Reading substitutions in a minibinder against a bacterial DUF302 domain-containing protein

Target sequence: MLTLSALLLENGLPNLPVLLIEPHRNPGGVWRIKFSYETGEPLSMSADQASTMASNLHEIGEAELADEVDGAIKSAARYASM

Starting binder, 63 residues: MDETKEIARQALLIYAHYRYSKNNHAPSITKETVRKFLSAFMGGFDLEFDEEQFLEVYREFFE

Co-folded model of the target and the binder:
């Protein structure tokens, strides 16, 4: 059985460490949610976009990933209030 | 170029990193599992992402 993870391993990503989902402040002072991993280009989205994505992830049963996204949203809101 | 396709490609790499780091061995990720994830992820961007675009991106990872 081929899997996406197995394909990534065969393409030289055997020690992929950690997906980071974290609040990120743009140069304009706006907090966004950033998705990154060590060797890839990051993706970022607004807190509203991240909230929609987390809701969709819950619907498909990816609750753990959705919770990580929700946590980053809460952190971004807290940092924005400082 | 096709910014939607690039976002989808990066989303797949993010998902694979997540699933790999969650398990100590390659999890069973099927075409349907990938389809569901990409639909959920791309919905956050409010981007059109149809079946043909999905198949094109999926094929790039398995060809």
């Amino acid at each position: 059985m081929l899997t996406l993870s197995a394909l990534l391993l065969e393409n030289g990503l055997p020690n992929l460490p950690v997906l980071l989902i974290e609040p990120h402040r743009n140069p304009g002072g706006v907090w966004r949610i950033k998705f990154s991993y060590e060797t890839g280009e990051p993706l970022s989205m607004s807190a509203d976009q991240a909230s929609t994505m987390a809701s969709n992830l819950h619907e498909i049963g990816e609750a753990e990933l959705a919770d990580e996204v929700d946590g980053a949203i809460k952190s971004a809101a807290r940092y924005a209030s400082m | 170029m096709d910014e939607t396709k690039e976002i989808a490609r990066q989303a797949l790499l993010i998902y694979a990193h997540y699933r790999y780091s969650k398990n100590n061995h390659a999890p069973s990720i099927t075409k349907e599992t990938v389809r569901k994830f990409l639909s959920a992820f791309m919905g956050g961007f409010d981007l059109e992402f149809d079946e043909e675009q999905f198949l094109e991106v999926y094929r790039e990872f398995f060809e």

The site on this DUF302 domain-containing protein is largely hydrophobic. It spans target helices carrying Leu4, Leu7, Met53, Leu57 and Leu65, strands carrying Phe35, Leu43 and Met45, and loops carrying Leu19 and Tyr37. The target's Asn56, Glu62 and Glu64 offer polar and charged partners.

Nothing here is measured experimentally; both the structures and the binding effects are computational predictions. Each candidate makes substitutions in the reference, meaning the best binder so far, and is compared with it.

1. Q: What happens when A40Q lengthens a side chain in the binder's second helix? A: The modelled interface deteriorates, and the starting design remains the reference. Binder Ala40 rests against target Asn56 and hydrogen-bonds to it through the backbone. The glutamine candidate cannot be placed reliably, so its contacts are unknown, but such a close approach may leave little room for a longer side chain.

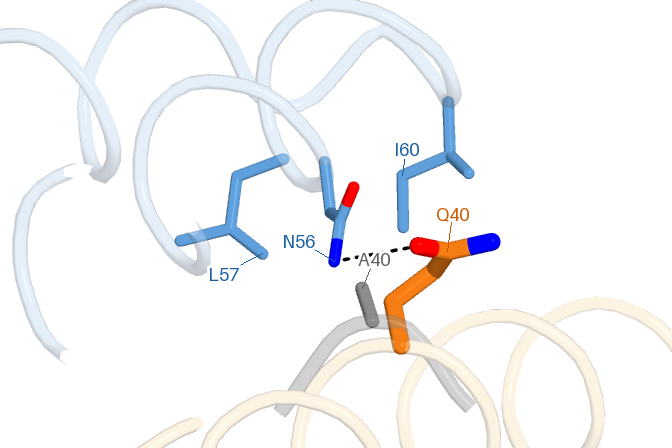
A40Q, with the old side chain in gray, the new one in orange, and target Asn56, Leu57 and Ile60 in blue. Throughout, dashed lines are the polar contacts of just the one model drawn; the text counts only contacts that most of the models share.

2. Q: One turn along that helix, what does G44A do? A: It improves the modelled interface, and this candidate becomes the reference. Binder Gly44 only grazes target Gln49, Thr52, Met53 and Asn56, whereas alanine settles against Thr52 and Met53. Its methyl group probably fills a small gap, and alanine also favors a helix more than glycine does. Elsewhere, binder His17 gains a hydrogen bond to target Thr39.

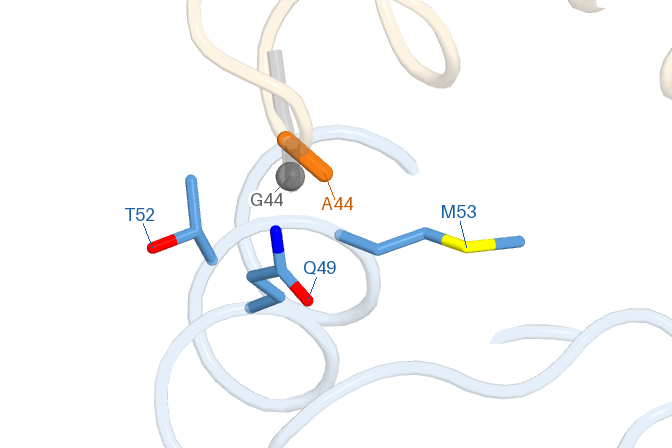
G44A beside target Gln49, Thr52 and Met53.

3. Q: How does the same position respond to A44W? A: The modelled interface deteriorates sharply, so alanine stays. No dependable binding arrangement emerges for the tryptophan candidate. A likely explanation is that the space beside target Thr52 and Met53 accommodates a methyl group but not a bulky indole.

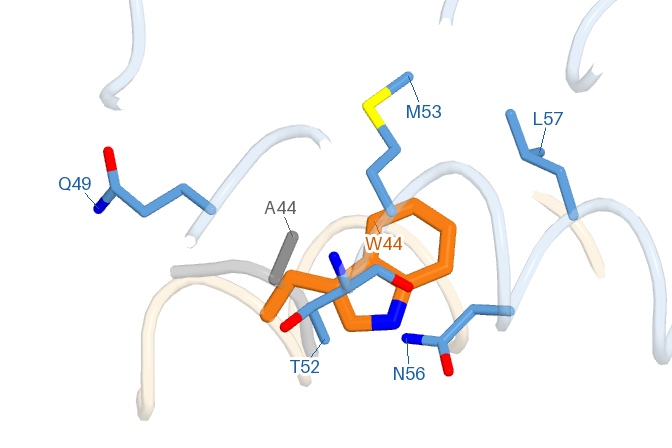
A44W laid onto the earlier design's pose, with target Gln49, Thr52, Met53, Asn56 and Leu57.

4. Q: What follows when F41Y and F62H make two aromatic side chains more polar? A: Together they cause the modelled interface to deteriorate, and neither is kept. Binder Tyr41 retains the phenylalanine's contacts with target Leu43 and Met53 and adds Met45. In the binder's third helix, His62 gives up the packing that Phe62 has with target Leu2 and Leu4. The bond from binder His17 to target Thr39 also disappears. Lost packing or a hydroxyl in greasy surroundings could be responsible, but the two substitutions cannot be separated.

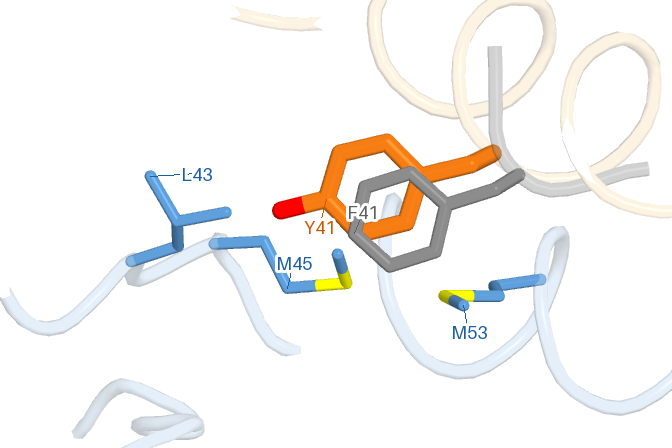
F41Y among target Leu43, Met45 and Met53.

5. Q: How do I14W in the first helix and T30F in the following loop fare? A: The modelled interface is about as good as before, and the reference stands. Binder Ile14 touches target Leu19, Phe35, Tyr37 and Leu43. Tryptophan loses Leu43 but reaches target Ile21, Ser36 and Leu65, hydrogen-bonding to the Ser36 backbone. Binder Thr30 only brushes target Met1, and Phe30 finds no lasting partner. Losses elsewhere may offset the gains: binder His17 and Tyr18 lose hydrogen bonds, and binder Glu6 nears the like charge of target Glu41.

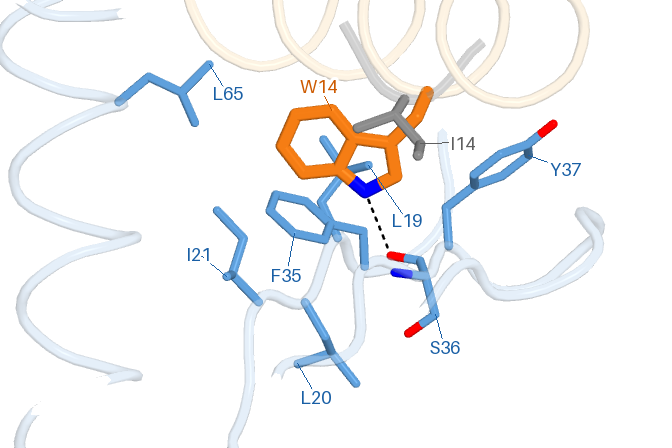
I14W with target Leu19, Leu20, Ile21, Phe35, Ser36, Tyr37 and Leu65.

6. Q: What is the effect of R9L, which removes a charge from the first helix? A: The modelled interface holds roughly level, so Arg9 stays in the binder. Neither side chain engages the target consistently. The binder shifts, gaining a salt bridge from its Arg19 to target Glu62 and packing against target Leu4 and Leu16, yet these contacts bring no clear predicted advantage.

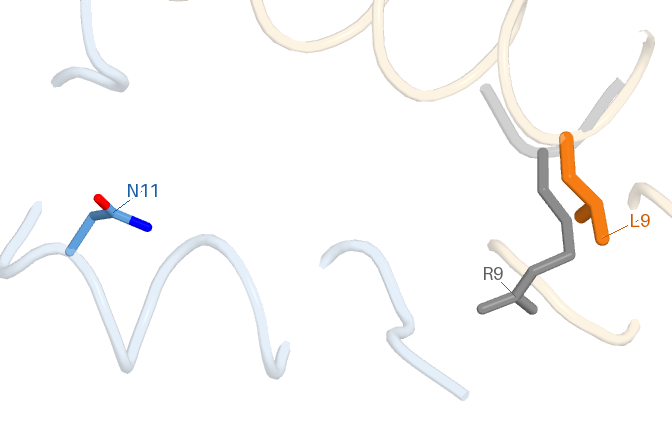
R9L shown with target Asn11.

7. Q: What does K36I do in the second helix? A: The modelled interface deteriorates, and lysine is retained. Binder Lys36 skims target Ile60 in the reference, while isoleucine packs against it. Elsewhere, binder Lys22 loses its salt bridge to target Glu64 and binder Glu6 approaches target Glu41, although binder Arg19 gains a bridge to target Glu62. Removing a positive charge may be costly at a site with several glutamates; the local packing alone does not explain the result.

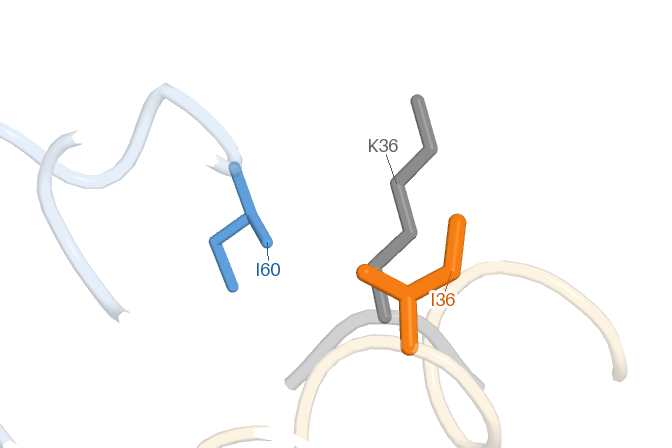
K36I next to target Ile60.

8. Q: What comes of removing a first-helix hydroxyl with Y20F? A: There is little change in the modelled interface, and the substitution is set aside. Binder Tyr20 lies against target Leu8 and Asn15, while phenylalanine meets target Ser5, Leu8 and Pro17. Both rings reach Leu8, which suggests that the hydroxyl is dispensable.

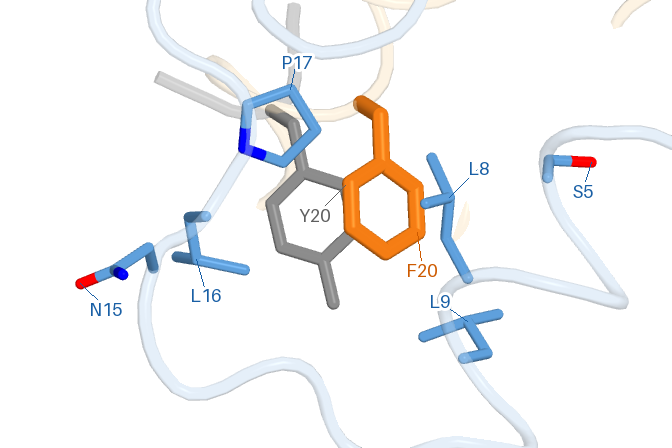
Y20F with target Ser5, Leu8, Leu9, Asn15, Leu16 and Pro17.

9. Q: How does the first helix take R9Q together with A16M? A: The modelled interface comes out much the same, and neither is carried forward. Binder position 9 still has no stable partner. Binder Ala16 contacts target Leu4 and Leu8, but methionine keeps only Leu4 as the binder shifts. The longer side chain seems to be accommodated without adding useful packing.

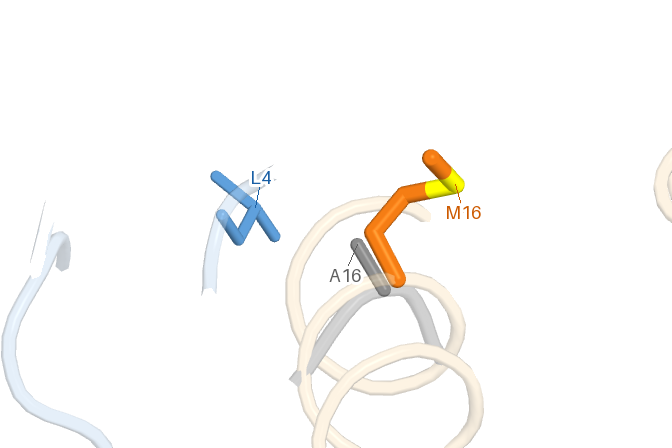
A16M beside target Leu4, with the old binder laid onto the new pose.

10. Q: What happens when F61R trades a third-helix ring for a charge? A: The modelled interface neither clearly improves nor deteriorates, leaving the reference in place. Binder Phe61 leans on target Leu7, whereas arginine makes no persistent contact. Binder Phe37 meanwhile picks up target Leu65. Either that compensates, or the Leu7 contact contributes little.

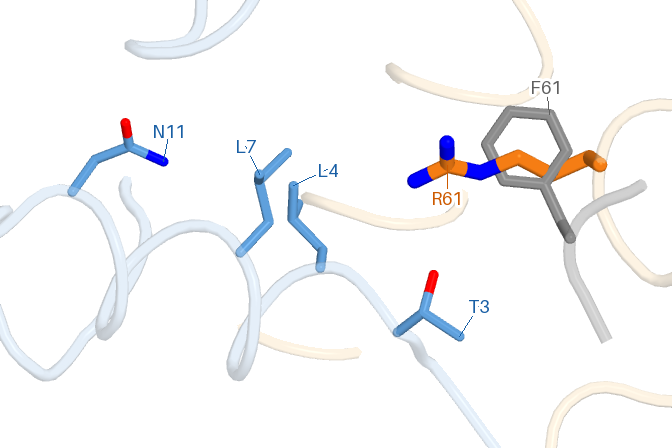
F61R with target Thr3, Leu4, Leu7 and Asn11.

11. Q: What results from pairing A16V with T33N in the second helix? A: The pair leaves the modelled interface about level and is not adopted. Binder Val16, like methionine, touches target Leu4 but lacks alanine's contact with Leu8. Neither residue at binder position 33 holds onto the target. Added packing by binder Phe37 and Phe61 yields no evident net gain.

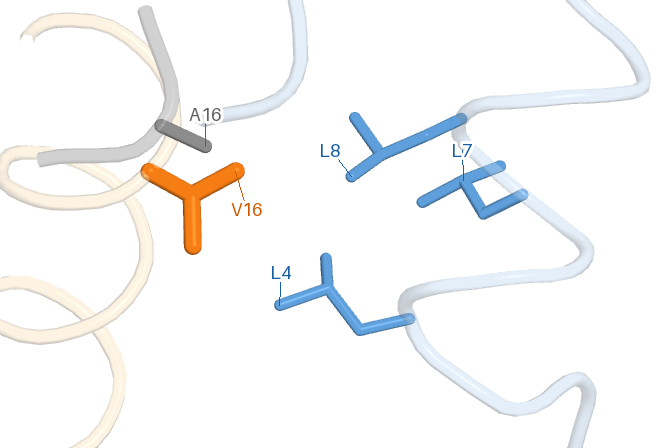
A16V near target Leu4, Leu7 and Leu8.

12. Q: How does a candidate with A44T and Y58F compare? A: Its modelled interface deteriorates, and both substitutions are dropped. Binder Thr44 preserves alanine's packing with target Thr52 and Met53 and adds a hydrogen bond to Asn56. However, binder Phe45 loses target Met45, and Phe58 in the binder's third helix lacks the tyrosine's contact with target Leu2. The branched threonine may disturb its neighbor, though either substitution could carry the cost.

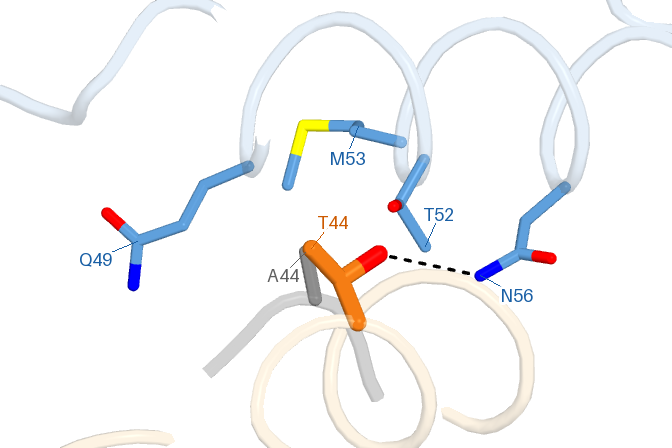
A44T with target Gln49, Thr52, Met53 and Asn56.

13. Q: What happens when H17V and F41L replace two rings with aliphatic side chains? A: The modelled interface improves, and both enter the reference. Binder His17 contacts target Tyr37 and hydrogen-bonds to Thr39. Valine gives up that bond but nestles among target Pro17, Val18, Leu19 and Tyr37. Binder Leu41 keeps the contacts with target Leu43 and Met53, while binder Phe37 gains target Met53 and Leu65. A closer hydrophobic fit is plausible, but neither substitution can be credited alone.

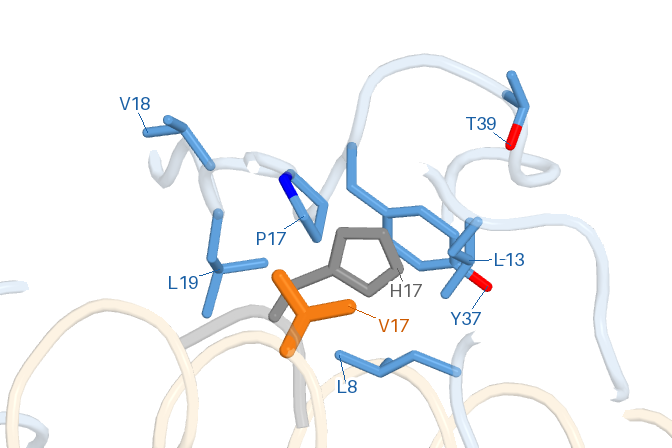
H17V with target Leu8, Leu13, Pro17, Val18, Leu19, Tyr37 and Thr39.

14. Q: What does adding a charge to the first helix with L13R do? A: It improves the modelled interface and is carried forward. Binder Leu13 touches target Asn11 and Tyr37; arginine instead lies against target Leu2, with no salt bridge. Binder Gln10 gains a hydrogen bond to the target's Pro42 backbone, and binder Val17 and Glu60 reach target Leu7 and Met1, respectively. Binder Tyr20, Ile29 and Phe61 lose some packing. The benefit may come from this wider rearrangement, as arginine's own contact does not obviously explain it.

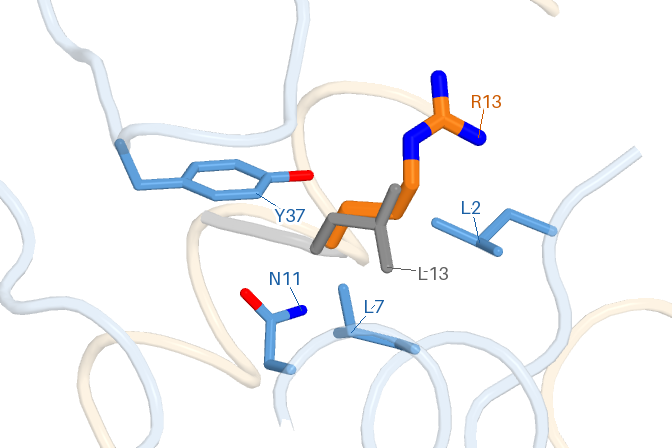
L13R with target Leu2, Leu7, Asn11 and Tyr37.

15. Q: How does the second helix respond to F45M? A: The modelled interface is essentially unchanged, so phenylalanine stays. Binder Phe45 covers target Leu43, Met45 and Gln49. Methionine keeps the hydrophobic partners and loses Gln49, while binder Leu41 gains target Met45. A flexible nonpolar chain apparently serves about as well as a ring.

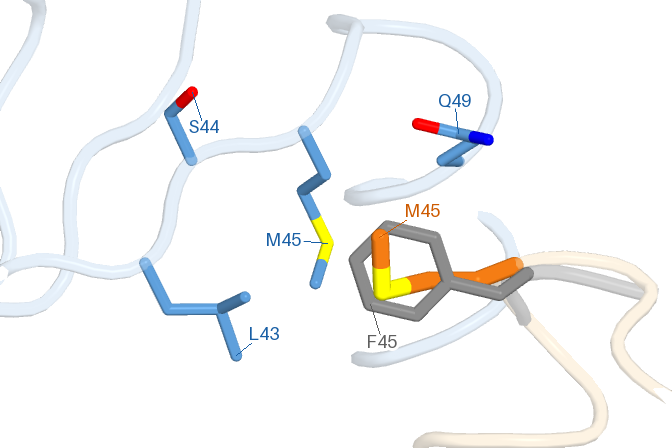
F45M beside target Leu43, Ser44, Met45 and Gln49.

16. Q: With the other retained substitutions in place, what does A44G do? A: The modelled interface deteriorates greatly, and the reference keeps alanine. Packing against target Thr52 and Met53 fades to glancing contact, and binder Leu41 loses target Leu43. New contacts from binder Arg13 to target Tyr37 and from binder Ala40 to target Leu57 do not make up for it. This reversal supports the idea that the methyl group helps seat the second helix.

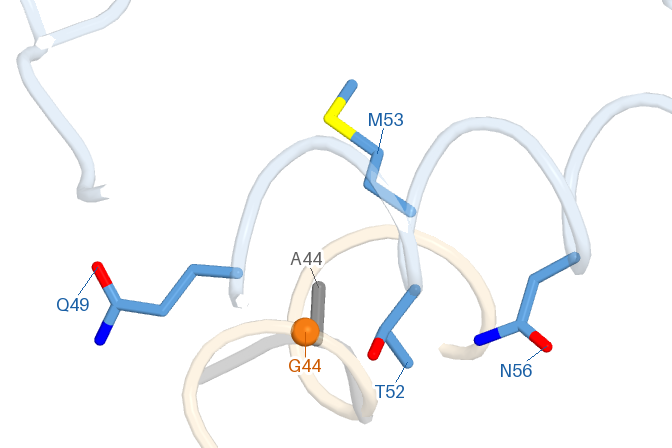
A44G with target Gln49, Thr52, Met53 and Asn56.

The best design carries L13R, H17V, F41L and G44A. Its modelled interface is greatly improved over the start and is predicted with confidence.

Final sequence: MDETKEIARQALRIYAVYRYSKNNHAPSITKETVRKFLSALMGAFDLEFDEEQFLEVYREFFE

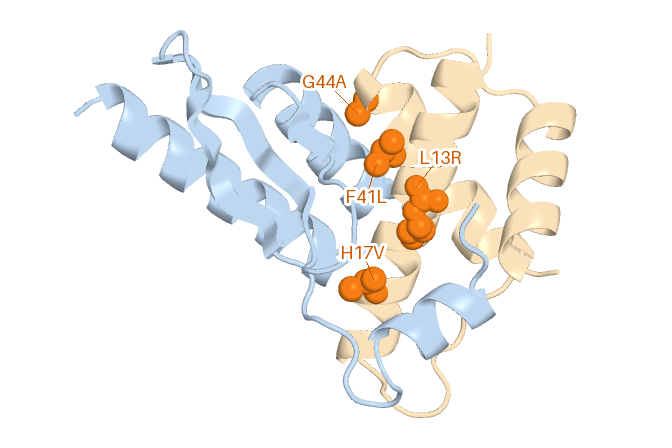
The final complex, with the target in pale blue, the binder in pale orange, and side chains that differ from the start as orange spheres.

The predictions favor a closely fitted hydrophobic face. On the binder's second helix, the clearest preference is alanine at position 44, against target Thr52 and Met53; both glycine and tryptophan should be avoided there. Alanine is also preferred to glutamine at binder position 40, beside target Asn56. Larger nonpolar side chains at binder positions 37, 41 and 45 cover target Leu43, Met45, Met53, Leu57 and Leu65.

On the first helix, binder Ile14, Val17 and Tyr18 gather around target Leu19, with Val17 favored in combination with Leu41. Arginine is preferred to leucine at binder position 13. Binder Tyr15, Arg19 and Lys22 supply polar and positive partners for target Glu62, Glu64 and Glu68, and binder Lys36 is better kept than changed to isoleucine.

On the third helix, binder Phe61 and Phe62 meet target Leu4. The predictions disfavor F62H paired with F41Y, and Y58F paired with A44T, while binder positions 9, 14, 16, 20, 30, 33, 45 and 61 tolerate the substitutions tried. Above all, they favor side chains sized to the available space, since extra bulk or an added hydrogen bond does not reliably improve the modelled interface.